The target is the protein with UniProt accession B1L550.

Target sequence: MRLPEELLERARDIHSEAPSHRIKLDRVGSFGLKVPVEFKGFLLLAEADVWVSLPEGRRGVDLSRQVEAIYELSNPPKDPFSLCREAAISLLEKLNYADSSGVSIRFDAPLQDGESLKYYGVEISSIASDEIINKIRVEILGMTACPCTAELIRAYKSSEIAATHTQRSLGILEVSTKAEHPDPDKLASIIERAMSSPLRTYTKRPDEGGLVIRSLSNARLAEDVVREMIHLFLEEFGHLPEDTHILAAVRSMESVHMHDIYAERSFSLDEIRKEISSH

Starting minibinder sequence: SPELIELIRRAAQLLQIAMLILRHLGDPEALERAKKYLEEAEEIIERLAEEGDPELLELVDKLAKLLELLARALEELKKLGNPDAIEEAKRLLKEAYELIDELHEELRQLE

Predicted starting complex, target first:
């Protein structure tokens, strides 16, 4: 049923009124939108959030214009980084009372794994105001092997077999920069190379044995996985603007404990370079 | 002169949107949208100049300078594939960004 358009003349425009409490809001948005994206030849289902700032003198946001801003740009499906940036600007065009806008897009990215695929988590965002700040978070699982238990077992003189506990660990890299979004595959590669071993979609027994031996030979503390991620990140992306902010983290689902272990470091490129050069 | 200050804010907003488009989008449709925002801002700036409010003169002059920088950047960007034009557009847009920052600071002081 469609209501008569003549009613628009008689109804108050609630959104354009002043609120009774004149308090600005930082994010007023439409969250959990389903959008199609094209990433590296794959058509993927993504989830998007869109928002704008709301000045203290305006009561509400026209939420249908927010949804319109991203959906108009999502057909035909396109590269999620372009969609994110273009939608952030479109929000400011459509909602002229806003000082800033933001768009987040989340999807599972395919990664080649032998003759199969595996997937890792990607969340990108673009925040537009005087300029655009681009953010990307990559999450990928790897295998870690405990060096403490490995050393204890090696020291046990009656043991001829190297052993330690191994577990899945979630590696996280998050980058916020005025430059273009870093390539998520490169971020995922940095995380995997910092782990004791990558995870595979499937293995046959000889390959599985090799994977386990590799992880035992590359046993690392969660703290050292984070340090290695930072080292590898600086090699690949040290050219980004000095005020680029990074978070590197690992959450390890320790197979011998009822709880997880977590390690994290956040820094700017300027900050970490000064720290490293002082040693 | 609250009404004139609001016209200044609107012109500054239009110029800021045009600058974001010129800095971050490069397709012909985006450049055409930027052109329309510059034309709308120009109309407002002309109206403000005709009013001639001496307390707002410096702000109106900054808007006019910002419009000139962005219009020149747009013309350079239309010269697709010309490296000298791309570098000139980047220079103009950097200057525009700095001027917008100054303009926002001055507008904040009027509140």
């Amino acid at each position: 049923m469609r209501l008569p358009e003549e009613l628009l003349e008689r109804a108050r425009d609630i959104h354009s009124e002043a609120p009774s409490h004149r308090i600005k809001l930082d994010r007023v948005g439409s969250f959990g939108l389903k959008v199609p994206v094209e990433f590296k030849g794959f058509l993927l289902l993504a989830e998007a959030d869109v928002w704008v700032s709301l000045p203290e003198g305006r009561r509400g946001v026209d939420l249908s214009r927010q949804v319109e801003a991203i959906y108009e740009l999502s057909n035909p499906p396109k590269d999620p980084f372009s969609l994110c940036r273009e939608a952030a600007i479109s929000l400011l065009e459509k909602l002229n009372y806003a000082d800033s806008s933001g768009v987040s897009i989340r999807f599972d990215a395919p990664l080649q794994d032998g003759e199969s695929l595996k997937y890792y988590g990607v969340e990108i965002s673009s925040i537009a105001s005087d300029e655009i700040i681009n953010k990307i978070r990559v999450e990928i699982l790897g295998m870690t092997a405990c060096p403490c238990t490995a050393e204890l077992i090696r020291a046990y003189k009656s043991s001829e077999i190297a052993a330690t506990h191994t577990q899945r660990s979630l590696g996280i890299l998050e980058v916020s920069t005025k430059a273009e979004h870093p390539d998520p595959d490169k971020l995922a590669s940095i995380i995997e190379r910092a782990m004791s071993s990558p995870l595979r979609t499937y293995t046959k027994r000889p390959d599985e044995g090799g994977l386990v031996i590799r992880s035992l030979s590359n046993a690392r503390l969660a703290e050292d996985v984070v340090r290695e991620m930072i080292h590898l990140f600086l090699e690949e992306f040290g050219h980004l603007p000095e005020d680029t902010h990074i978070l590197a983290a690992v959450r390890s689902m320790e197979s011998v404990h009822m709880h997880d272990i977590y390690a994290e470091r956040s820094f700017s490129l300027d900050e970490i370079r000064k720290e490293i050069s002082s040693h | 002169s609250p009404e004139l200050i609001e016209l200044i804010r609107r012109a500054a907003q239009l110029l800021q949107i045009a600058m974001l488009i010129l800095r971050h989008l490069g397709d012909p449709e985006a450049l055409e949208r930027a052109k329309k925002y510059l034309e709308e801002a120009e109309e407002i700036i002309e109206r403000l100049a005709e009013e001639g409010d001496p307390e707002l003169l410096e702000l109106v002059d900054k808007l006019a300078k910002l419009l000139e920088l962005l219009a020149r950047a747009l013309e350079e960007l239309k010269k697709l594939g010309n490296p000298d034009a791309i570098e000139e557009a980047k220079r103009l847009l950097k200057e525009a960004y700095e001027l917008i920052d100054e303009l926002h600071e001055e507008l904040r002081q009027l509140e």

All structures and binding effects described here are computed predictions, and none has been measured.

## Variant 1: D101Y

Binder D101, on helix 4, sits near target D130, which is also negatively charged. With D101Y, predicted binding is essentially unchanged. The tyrosine makes no consistent contact with the target, so removing the charge repulsion is apparently not enough. The starting design remains the reference.

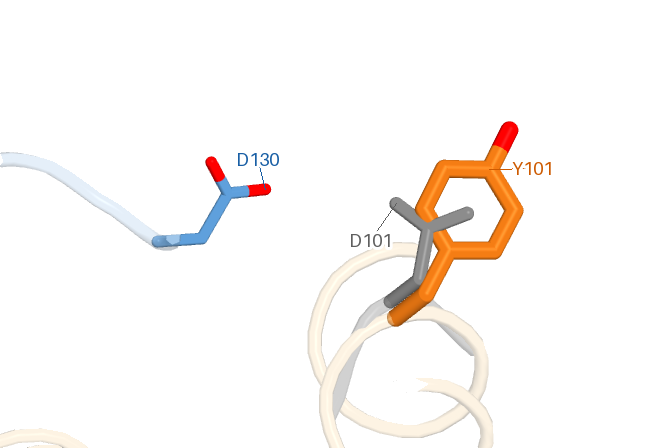
D101Y beside target D130, with the old side chain in gray, the new one in orange and the target residue in blue. Each close-up shows one of several predicted models, with close polar atoms joined by dashes; a bond that most other predictions lack is treated as absent in the text.

## Variant 2: D101R

D101R replaces the same aspartate near target D130 with a positively charged residue. The edit is computed to be favorable and is carried forward. R101 only grazes D130, but since neutral tyrosine makes no difference here, the gain probably comes from electrostatic attraction, which does not require close contact.

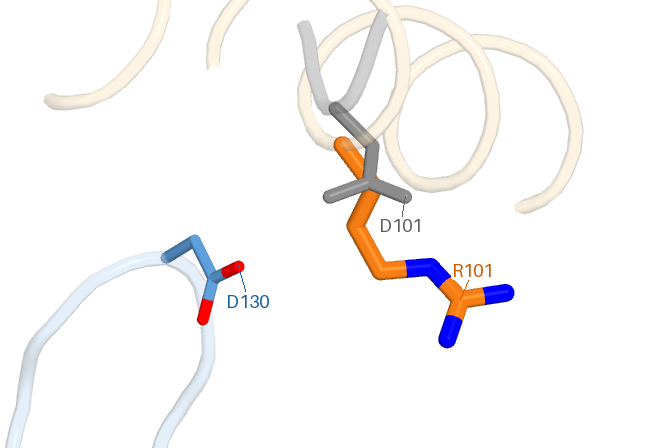
D101R, shown with target D130.

## Variant 3: Q16A

On helix 1, binder Q16 hydrogen-bonds to the backbone of target S129 and rests against D130. Q16A comes out level with the reference in the prediction and is not kept. Alanine loses the bond and hardly reaches D130. Helix 4 may compensate: although binder Y97 lets go of D130, binder I100 now leans on it and H104 hydrogen-bonds to it.

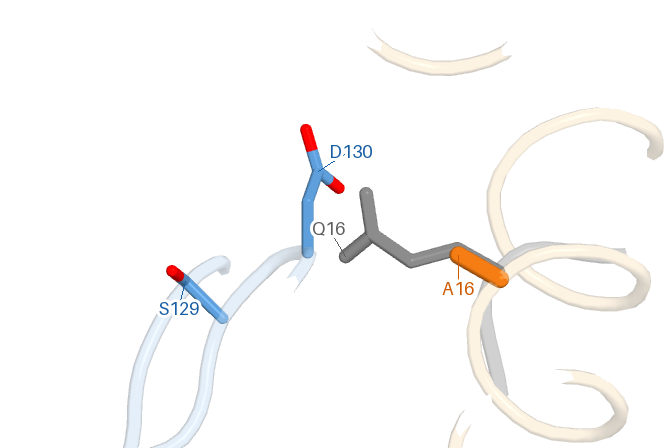
Q16A with target S129 and D130.

## Variant 4: R10Q and H104K

R10Q and H104K alter two peripheral binder residues: R10 on helix 1 brushes target N96, and H104 on helix 4 brushes target D130. The variant is predicted to bind more weakly, and both edits are dropped. Q10 has no lasting target contact, and K104 gets no better hold on D130. Binder R101 settles against D130, while binder Y97 loses its packing with target E131. The loss cannot be assigned to either edit alone.

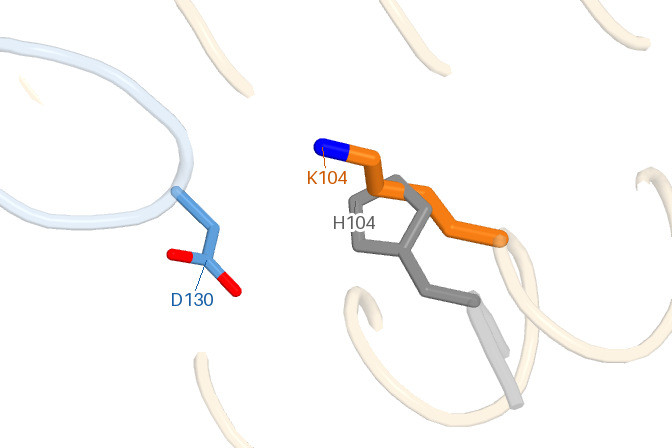
H104K next to target D130.

## Variant 5: R33H

R33H replaces the helix 2 arginine that forms a salt bridge with target E93. The modelled interface deteriorates sharply, so R33 stays. The binder can no longer be placed reliably on the target, leaving no new contacts to interpret. Histidine is shorter and mostly uncharged, which suggests that arginine's reach and charge anchor the complex at E93.

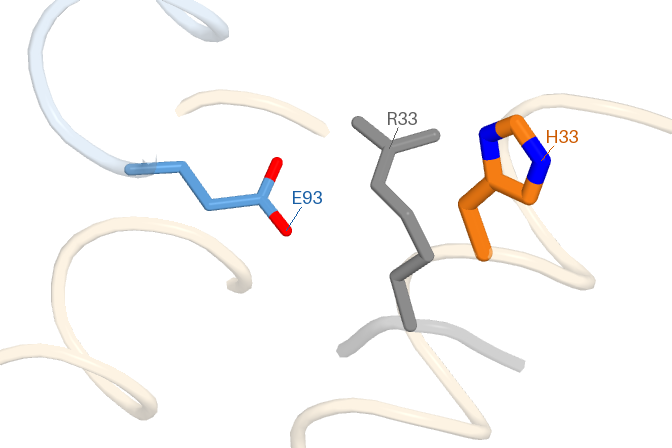
R33H and target E93.

## Variant 6: Q16R and H104R

Q16R replaces the glutamine that contacts target D130 and the S129 backbone, while H104R replaces the histidine at the edge of D130. The pair comes out ahead in the prediction and enters the reference.

R16 keeps the S129 bond and adds bonds to the backbone of target A98 and D99. R104 lies against D130 and forms salt bridges with it and D99. Nearby, binder Q13, I17 and R101 gain contacts with target A98, L92 and D130, respectively. Long, positive hydrogen-bond donors plausibly suit this acidic loop surface, though each edit's share is unknown.

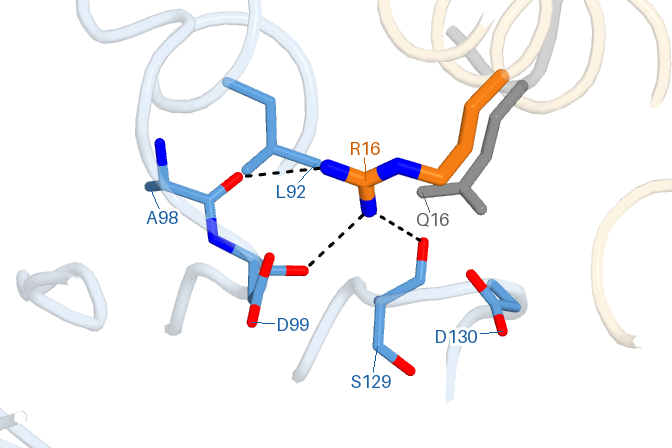
Q16R among target L92, A98, D99, S129 and D130.

## Variant 7: R23Y

Binder R23, on helix 1, makes only glancing contact with target D130 and E131. Predicted binding is slightly weaker with R23Y, and the reference stands. Tyrosine finds no regular partner, binder Q13 loses its packing against target N96, and binder D27 now sits near the similarly charged target E86. The small cost may reflect the loss of a positive charge beside acidic residues.

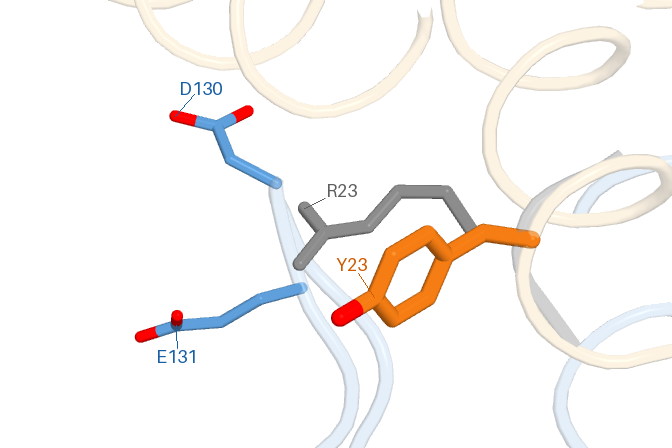
R23Y near target D130 and E131.

## Variant 8: Q13R

Binder Q13, also on helix 1, lies against target N96 and hydrogen-bonds to the backbone of N96 and A98. The Q13R variant is predicted to bind more tightly and becomes the reference. R13 retains those contacts and adds bonds to the backbone of target L92 and L95. Meanwhile, binder R16 trades its A98 bond for a salt bridge with target D99. A target helix ends here, and arginine probably satisfies the carbonyl oxygens exposed at its tip.

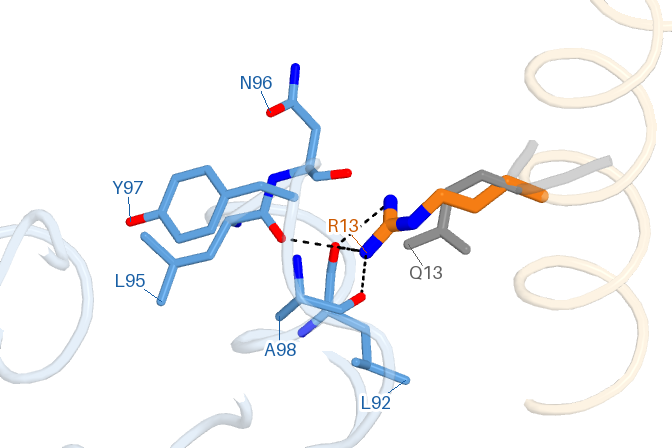
Q13R with target L92, L95, N96, Y97 and A98.

## Variant 9: H24T

At the end of helix 1, binder H24 nestles against target R85 and I132, and its backbone hydrogen-bonds to R85. H24T is computed to be about neutral and is not retained. Threonine loses the bond but still touches both residues and adds target I89. Binder L20 and L25 lose contact with target I89 and E86, respectively. The gains and losses may roughly cancel.

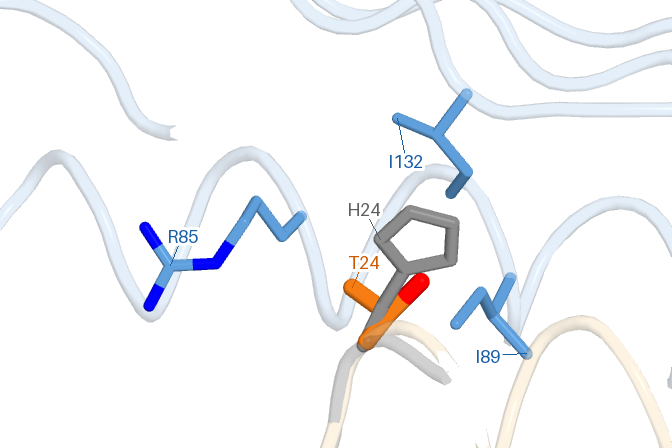
H24T beside target R85, I89 and I132.

## Variant 10: I100H

I100H puts a polar ring on helix 4, where isoleucine just skims target D130. Predicted binding stays about the same, and the reference keeps I100. The histidine presses against D130 and hydrogen-bonds to it, and binder R16 and R101 form salt bridges with that aspartate too. These gains are perhaps offset as binder Y97 loses its bond and packing with target E131, and binder H24 its packing with target R85.

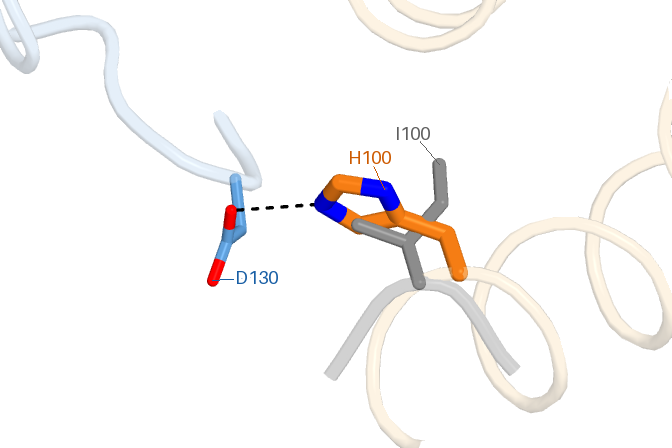
I100H alongside target D130.

## Variant 11: H24Y

H24Y places a larger aromatic ring where histidine meets target R85 and I132. The modelled interface improves, and the edit joins the reference. Y24 preserves the old contacts, extends its packing to target E131 and hydrogen-bonds to the I132 backbone. The ring likely covers more of this surface while bringing its hydroxyl within reach of the target strand.

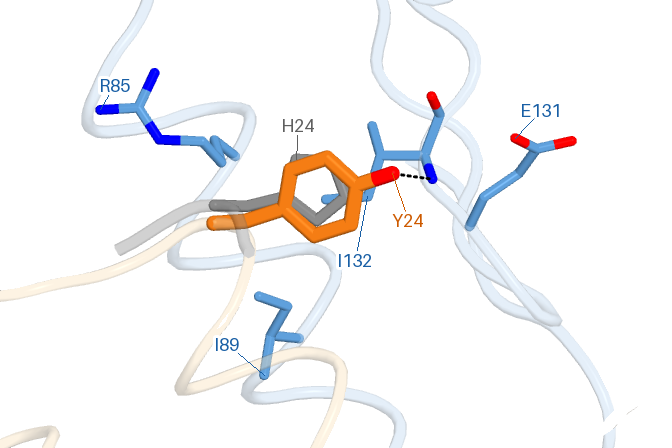
H24Y with target R85, I89, E131 and I132.

## Variant 12: Y24M

Y24M substitutes a flexible, nonpolar side chain for the tyrosine spanning target R85, E131 and I132. This variant comes out far behind in the prediction, so Y24 stays. Methionine keeps only the packing against I132. Binder L25 also loses contact with R85, and binder Y97 loses its bond to E131. Histidine, threonine and tyrosine all rest against R85, so losing that contact along with tyrosine's additions may explain the size of the drop.

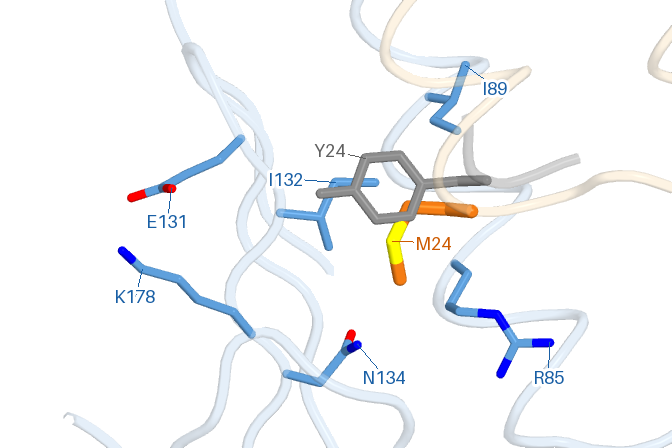
Y24M amid target R85, I89, E131, I132, N134 and K178.

## Variant 13: R13N and Y37F

R13N shortens the side chain bonded to the backbone of target L92, L95, N96 and A98. Y37F removes the hydroxyl from a helix 2 tyrosine that touches and hydrogen-bonds to target E93. Together they are computed to be unfavorable, and neither is kept. N13 bonds only to the N96 backbone, F37 touches E93 without bonding, and binder R16 loses its salt bridge with target D99. Lost polar contacts are the likely cause, but either edit could be responsible.

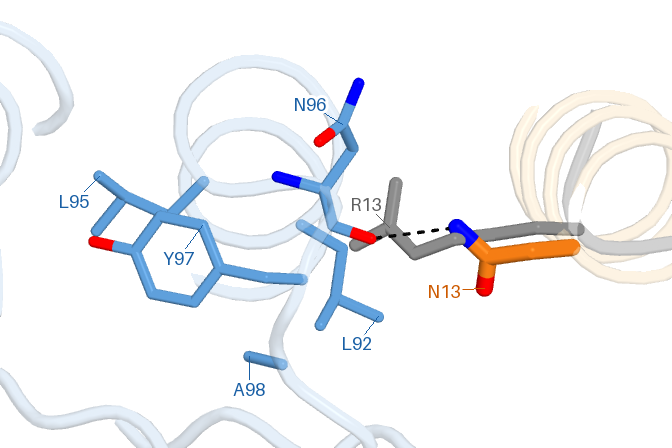
R13N near target L92, L95, N96, Y97 and A98.

## Variant 14: R13M

R13M changes only the arginine that rests on target N96 and bonds to the surrounding backbone. Predicted binding is weaker, and the reference keeps R13. Methionine still lies against N96 but makes none of the hydrogen bonds, and binder R16 and R104 both lose their salt bridges with target D99. Length alone seems insufficient here without hydrogen-bond donors.

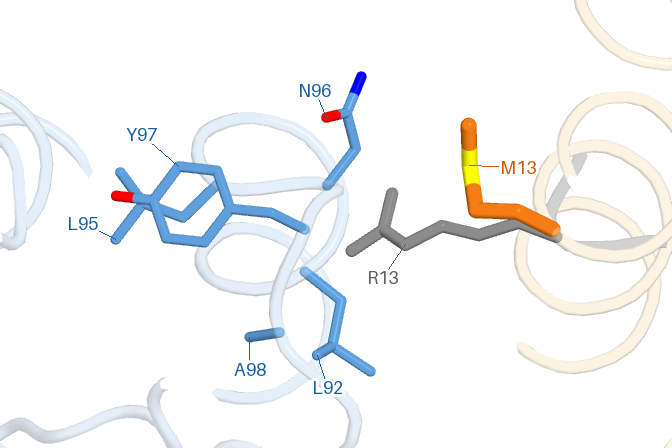
R13M beside target L92, L95, N96, Y97 and A98.

## Final design

The best design overall is variant 11, which carries Q13R, Q16R, H24Y, D101R and H104R. It comes out far ahead of the start in the prediction, and its interface is modelled with confidence.

Final sequence: SPELIELIRRAARLLRIAMLILRYLGDPEALERAKKYLEEAEEIIERLAEEGDPELLELVDKLAKLLELLARALEELKKLGNPDAIEEAKRLLKEAYELIRELREELRQLE

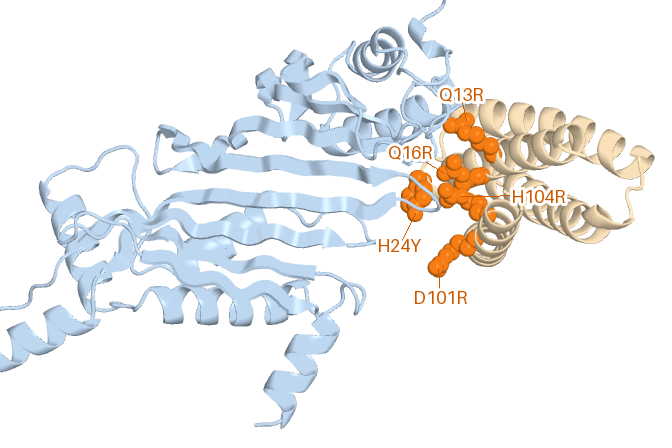
The whole final complex, with the target in pale blue, the binder in pale orange and the side chains that differ from the start as orange spheres.

## What this target wants

The predictions favor long, positive hydrogen-bond donors facing the target's loops. Binder R13 engages the backbone between target L92 and A98, R16 reaches target D99 and S129, and R104 bridges target D99 and D130, although R16 and R104 are supported only as a pair. R101 adds positive charge beside D130.

Target E93 is held by binder R33, which appears critical, and by Y37, whose hydroxyl is not tested alone. At binder position 24, the predictions prefer tyrosine, an aromatic ring with a polar tip, against target R85, E131 and I132. Binder I17, L20, L25 and Y97 provide the surrounding packing, with no alternatives tried.

The edits to avoid, on these predictions, are histidine at binder position 33, methionine at 13 or 24 and, more mildly, tyrosine at 23. Adding contacts at target D130 brings no predicted gain in the variants that give up a hydrogen bond elsewhere.